The target is acyl carrier protein: MIDRIRTLLSGHPMIPLDFSALSDDANLYDAGLTSFASVQMMLALEEEFDIEFPEAMLTRRTFASLANIADAVTQITRKAA

The starting nanobody, numbered sequentially along its chain: QVQLQESGGGLVQAGGSLRLSCAASGSTSLISFMGWYRQAPGKQRELVAVISSAGTIYADSVKGRFTISRDNAKNTVYLQMDSLRPEDTAVYYCNAAIVGDSIYLYWGQGTQVTVSS

The predicted pose of the binder on its target:
Amino acid sequence: MIDRIRTLLSGHPMIPLDFSALSDDANLYDAGLTSFASVQMMLALEEEFDIEFPEAMLTRRTFASLANIADAVTQITRKAA
Amino acid sequence: QVQLQESGGGLVQAGGSLRLSCAASGSTSLISFMGWYRQAPGKQRELVAVISSAGTIYADSVKGRFTISRDNAKNTVYLQMDSLRPEDTAVYYCNAAIVGDSIYLYWGQGTQVTVSS
């Protein structure tokens, strides 16, 4: 899961972070993730995994690290199955 | 709680111009950024342009042809579309984001733009 997410985000032109240089637990906002880029990231994830993040997950914490993102996506995809 | 209303779409010949408008109402003082997306039939939705206090961002496919602007007094965002091409044909959606501890996204109903060759 997390490797697929890292690959997706590394190719995104509107998310100017080097995800290959970031650990799974690295705080993305400390690495320079902007509010705009966080929304682009959320939209890219919804499109890639064909999901909709529930309102309760639409928080800064959910998108604060690759590990947090992977946990959220995994939780959503299990419920949809 | 933000409501968005698009207008200004229509049919235009290639090389022509259109100006889209998106009026925001509700909790508009909290909006972090606004923008335009588009979706052509059978394609994924793509970003067109975004405006915030930090500036503007454009997709490469529209740079130099489209201009996003904002009237803060009217809470309205405009997309000036010049040098239109048939490949610009799509439904254009206005978007607003409120980003704090929580993330809220709001979408308009969409407005059709059709560019004939």

All structures and effects described here are computed predictions rather than measurements, and real binding may differ.

In the binder's CDR3, Asp101 makes a backbone-to-backbone hydrogen bond with target Arg60, and Leu105 rests against target Val39 and Met42. What's the verdict on Asp101→Leu/Leu105→Trp? Unfavorable: predicted binding is weaker, so the starting design remains the template, the best so far. The mutant has no reliable pose. Tryptophan may be too bulky, but either swap could be responsible.

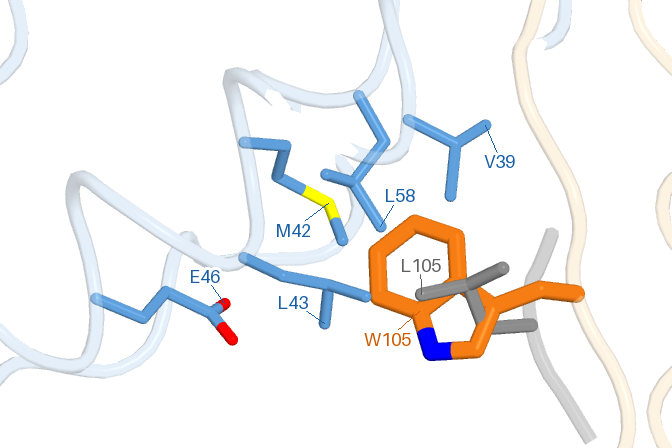
Leu105→Trp, with the old side chain gray, the new one orange, and target residues including Val39, Met42 and Leu43 blue. Each close-up shows one of several predicted models, with close polar atoms joined by dashes; the description keeps to bonds found in a majority of the models.

Binder Tyr104 has no steady target contact, unlike its neighbor Leu105. Is binding worse or better with Tyr104→Gly/Leu105→Tyr? Worse, by prediction, and the pose is uncertain. Glycine may loosen the loop, or a ring may fit poorly at 105.

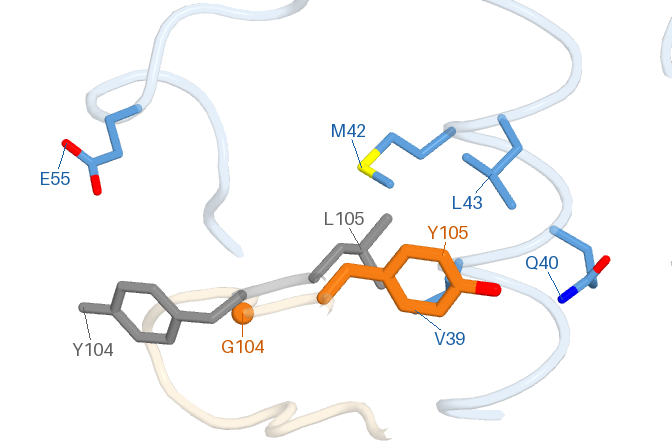
Tyr104→Gly/Leu105→Tyr near target Val39, Gln40, Met42 and Leu43.

In the binder's CDR2, Val50 lies against target Phe36, while Ala59 grazes target Met14. Does Val50→His/Ala59→Pro retain less affinity than the template? No, it is predicted to hold more, and becomes the template. Both new residues keep those contacts, and binder Phe33 gains one with target Ser35. Histidine's ring may suit Phe36, or proline may steady the backbone.

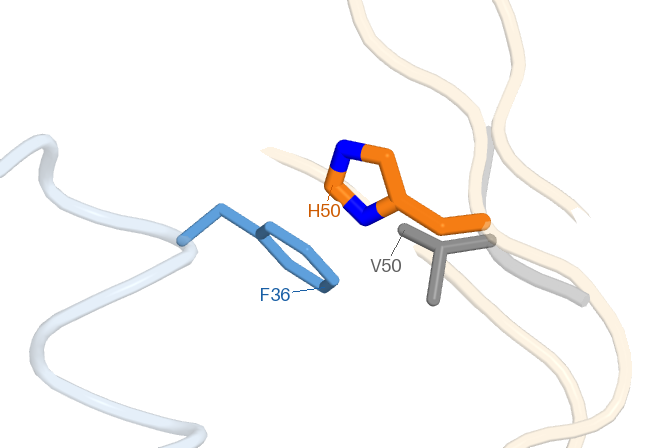
Val50→His beside target Phe36.

Binder His50 now meets target Phe36, and Ser102 in CDR3 brushes target Leu58 and Thr59. Would His50→Val/Ser102→Thr tighten or loosen the grip? Loosen it, in the model. Valine and threonine make similar contacts, but binder Phe33 loses target Ser35. That contact comes and goes with histidine, hinting that His50 helps position Phe33, though neither swap is isolated.

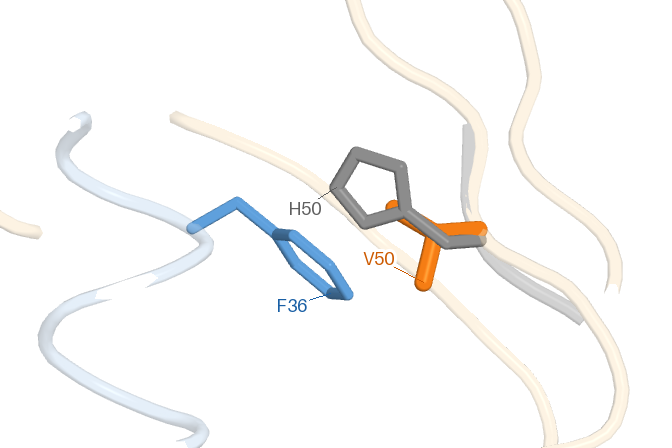
His50→Val beside target Phe36.

Phe33, in the binder's CDR1, covers Ser35, Phe36 and Val39 on a target helix, while Tyr104 lacks a steady partner. What does Phe33→Ser/Tyr104→Gly do to affinity? It lowers predicted affinity sharply, leaving no dependable pose. Serine probably cannot replace the ring's broad nonpolar surface, although glycine may also contribute.

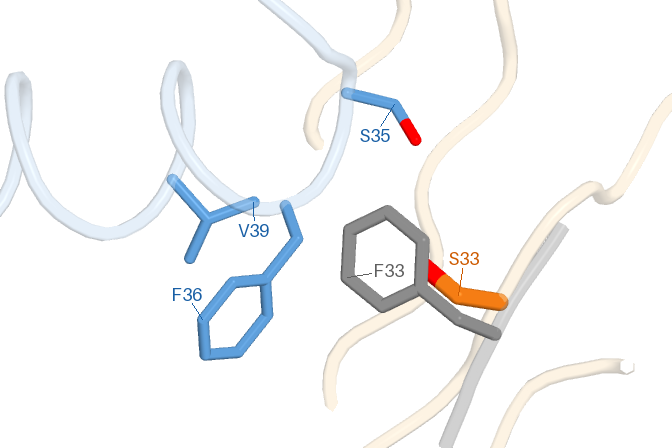
Phe33→Ser with target Ser35, Phe36 and Val39.

Binder Pro59 only skims target Met14. Is binding increased, decreased or unchanged by Pro59→Arg? Decreased, as computed. Arginine also skims Met14, so the contacts don't explain the loss; proline's rigidity may matter.

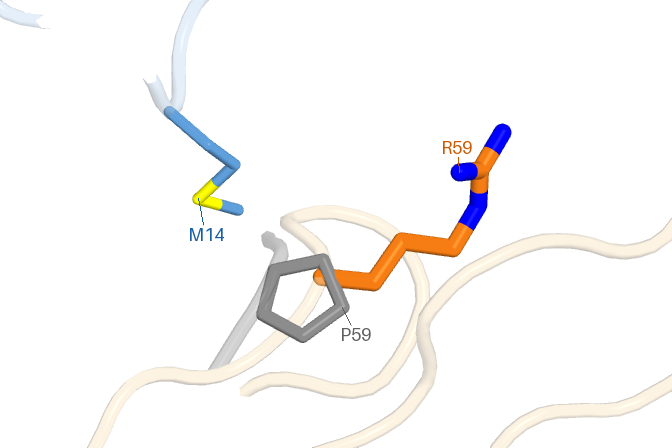
Pro59→Arg near target Met14.

Ile57, in the binder's CDR2, touches target Met14 and Phe36, and Leu105 touches target Val39 and Met42. What's the verdict on Ile57→Phe/Leu105→Ile? Unfavorable: weaker binding is expected. Phe57 keeps Met14 but loses Phe36, while Ile105 keeps its partners. The lost contact or isoleucine's different branching could be the cost.

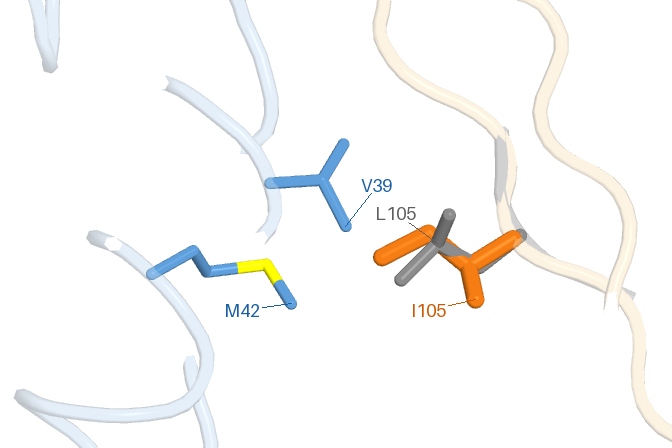
Leu105→Ile with target Val39 and Met42.

Binder Phe33 spans target Ser35, Phe36 and Val39, while Ser102 hardly reaches target Leu58 and Thr59. Is binding worse or better with Phe33→Leu/Ser102→Thr? Worse, in the prediction. Thr102 stays peripheral, Leu33 misses Val39, and binder Ile103 stops nestling against Leu58. Thinner nonpolar packing is a plausible cause.

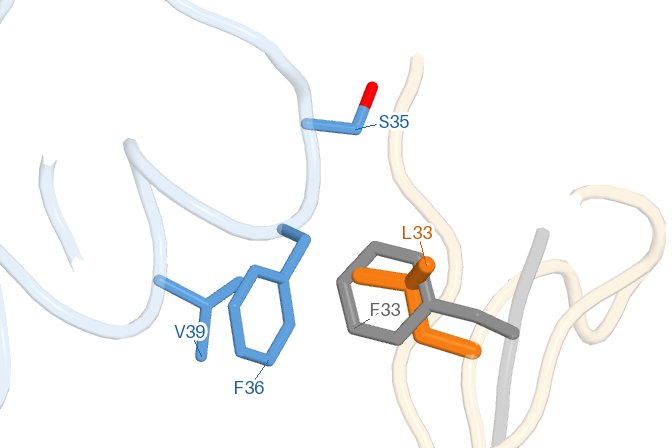
Phe33→Leu with target Ser35, Phe36 and Val39.

Binder Asp101 bonds to target Arg60, backbone to backbone. Does Asp101→Glu retain less affinity than the template? No, predicted affinity is about the same, and the template stays. Glutamate preserves both the charge and the bond, which probably explains the tolerance.

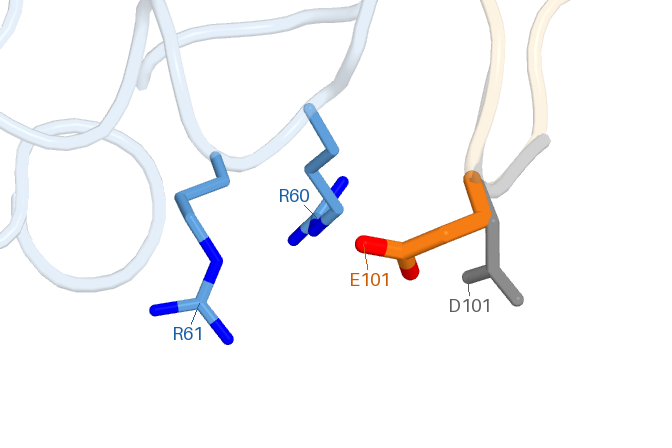
Asp101→Glu near target Arg60 and Arg61.

Val99, in the binder's CDR3, touches only target Ser35, and Asp101 holds the backbone of target Arg60. Would Val99→Tyr/Asp101→Glu tighten or loosen the grip? It is predicted to tighten it, and both swaps enter the template. Tyr99 hydrogen-bonds to target Tyr29 and Ser38 and lies against Ser35, Ser38, Val39 and Arg60, while Glu101 keeps the backbone bond. Since Asp101→Glu alone changes little, tyrosine's reach and hydroxyl probably supply the gain.

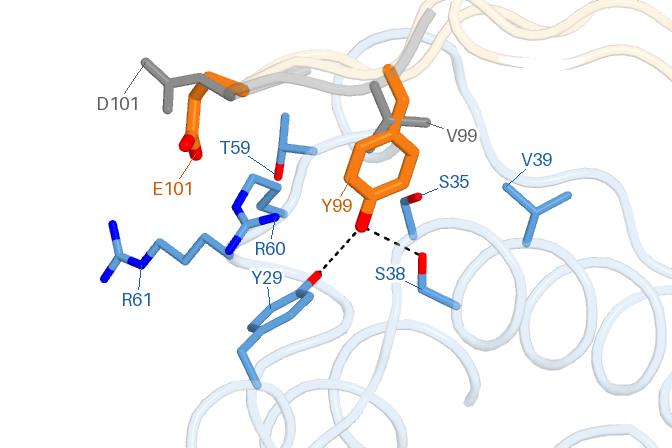
Val99→Tyr/Asp101→Glu among target Tyr29, Ser35, Ser38, Val39 and Arg60.

Binder Phe33 and Ile57 both lean on target Phe36, with Phe33 also covering Ser35 and Val39. What does Phe33→Leu/Ile57→Lys do to affinity? It lowers computed affinity greatly. No trustworthy pose emerges, so disrupted packing around Phe36 is only an inference.

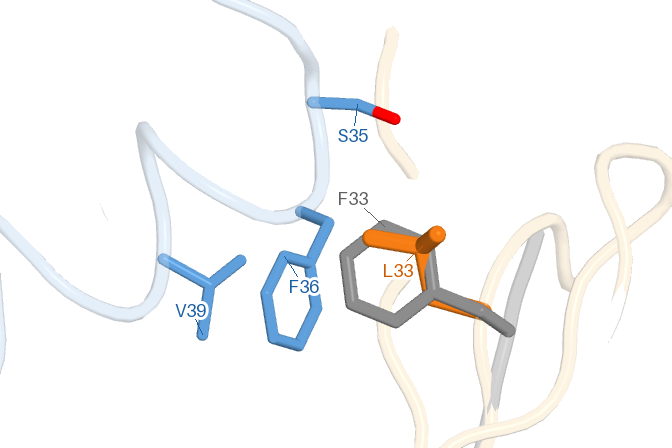
Phe33→Leu near target Ser35, Phe36 and Val39.

Binder Ile57 contacts target Phe36, and Ser102 lightly touches target Leu58 and Thr59. Is binding increased, decreased or unchanged by Ile57→Lys/Ser102→Lys? Increased, by prediction, making this mutant the template. Lys57 still meets Phe36, Lys102 hydrogen-bonds to the backbone of target Glu55, and binder Pro59 settles against target Met14. Lysine's long stem and polar tip may suit both sites, though their contributions aren't separated. Its acceptance at 57 points toward Leu33 as the previous mutant's problem.

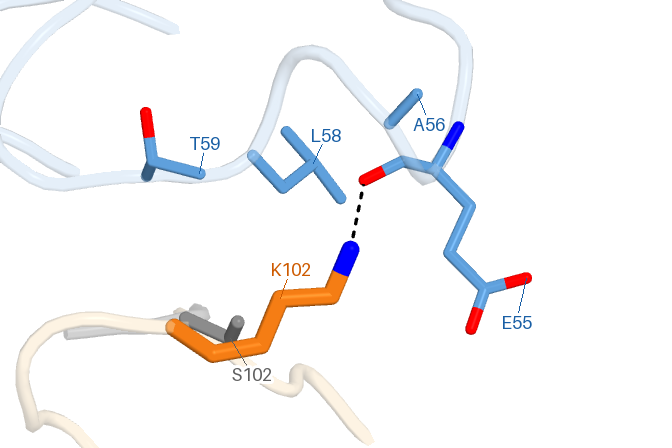
Ser102→Lys with target Glu55, Ala56, Leu58 and Thr59.

Binder Phe33 sits on target Ser35, Phe36 and Val39, and Pro59 on target Met14. What's the verdict on Phe33→Asp/Pro59→Thr? Unfavorable: modelled binding weakens. Asp33 merely grazes Phe36, Thr59 hardly reaches Met14, and binder Tyr99 loses its hydrogen bonds and its packing against target Ser38. A charge probably suits this largely nonpolar patch poorly, though losing proline may hurt too.

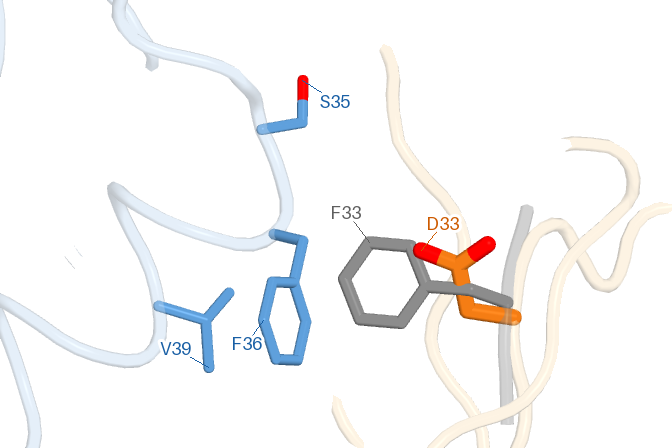
Phe33→Asp with target Ser35, Phe36 and Val39.

Binder Pro59 rests on target Met14, and Leu105 on target Val39 and Met42. Is binding worse or better with Pro59→Gly/Leu105→Asp? Far worse, as predicted, with no reliable placement. Burying aspartate against nonpolar side chains is likely costly, and glycine may add unhelpful flexibility.

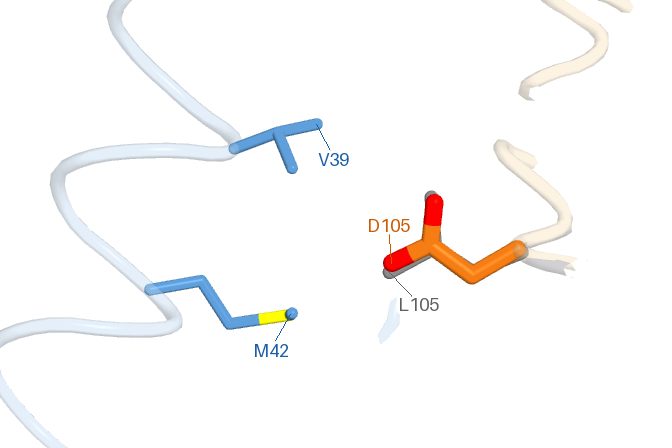
Leu105→Asp, laid onto the template's pose, beside target Val39 and Met42.

Binder Phe33 still spans target Ser35, Phe36 and Val39. Does a mutant with Phe33→Leu alone retain less affinity than the template? Yes, far less is predicted. Leucine keeps only Ser35. This isolated swap suggests that being nonpolar is not enough, and that the ring's size and flat shape matter.

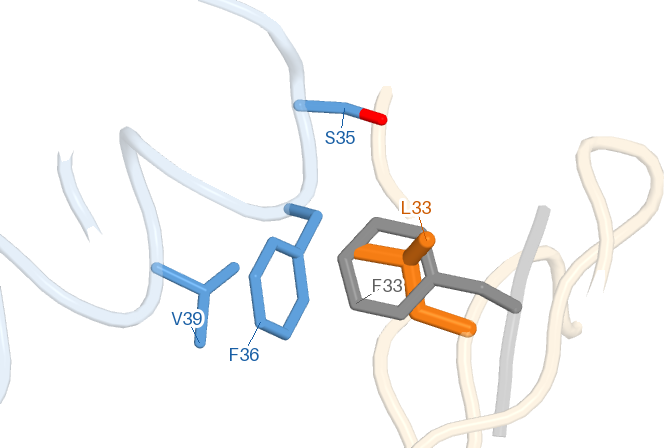
Phe33→Leu beside target Ser35, Phe36 and Val39.

Binder Glu101 lies against target Arg60 and bonds to its backbone. Would Glu101→Gly tighten or loosen the grip? Loosen it greatly, in the model. Gly101 only brushes target Leu58, Thr59 and Arg60, and binder Lys102 loses its bond to target Glu55. Even a backbone bond can depend on a side chain, probably here because glycine lets the loop shift.

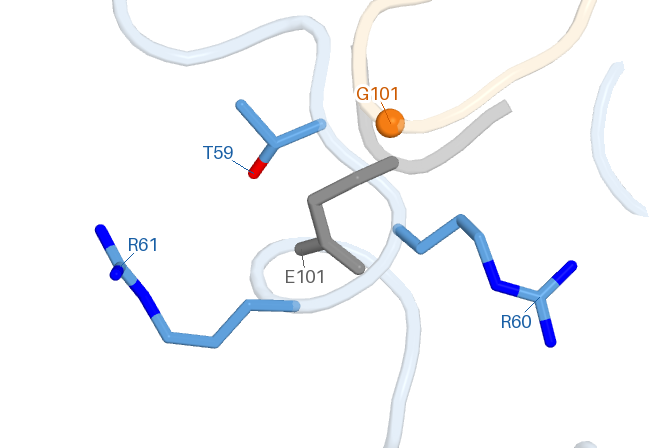
Glu101→Gly near target Thr59, Arg60 and Arg61.

Ser52, in the binder's CDR2, makes no lasting target contact. What does Ser52→Asp do to affinity? It raises predicted affinity, and the swap is kept. Aspartate has no steady partner either, so the contacts leave this gain unexplained.

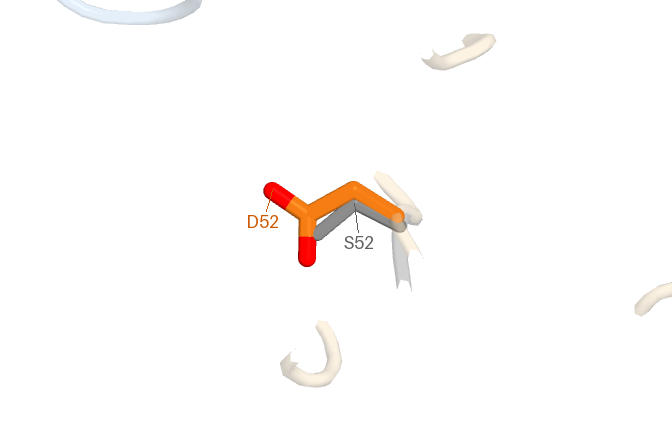
Ser52→Asp, with no target residue close enough to draw.

The best design overall carries Val50→His/Ser52→Asp/Ile57→Lys/Ala59→Pro/Val99→Tyr/Asp101→Glu/Ser102→Lys and is predicted to bind far better than the start: QVQLQESGGGLVQAGGSLRLSCAASGSTSLISFMGWYRQAPGKQRELVAHIDSAGTKYPDSVKGRFTISRDNAKNTVYLQMDSLRPEDTAVYYCNAAIYGEKIYLYWGQGTQVTVSS

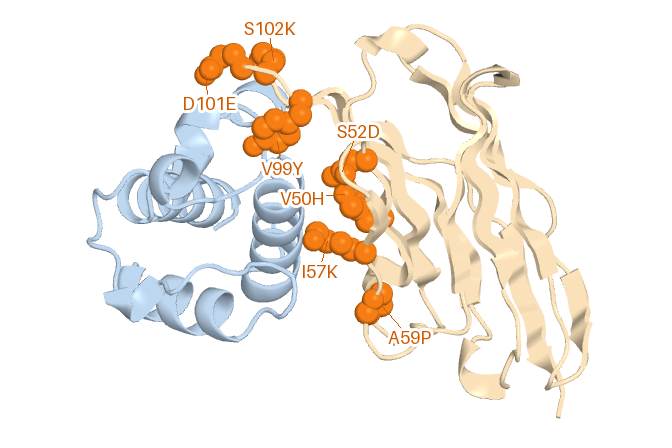
The final complex, with the target pale blue, the binder pale orange, and side chains that differ from the start as orange spheres.

The predictions favor a binder that covers the target helix from Ser35 to Leu43. Phenylalanine at binder position 33 is central, with His50, Lys57 and Leu47 joining it around target Phe36, and Pro59 against target Met14. Binder position 105 favors leucine over target Val39 and Met42, and position 99 favors tyrosine, which both packs and hydrogen-bonds. In the untested framework, Tyr37 bonds to target Gln40 and joins Trp107 against target Leu43.

CDR3 also holds the target's backbone, through binder Glu101 to Arg60, Lys102 to Glu55, and Ile103 to Leu58. Either acidic residue appears acceptable at 101, and aspartate is favored at 52 without a direct contact. The predictions argue against smaller side chains at 33 and glycine at 101 and, from paired swaps only, against aromatic or acidic residues at 105.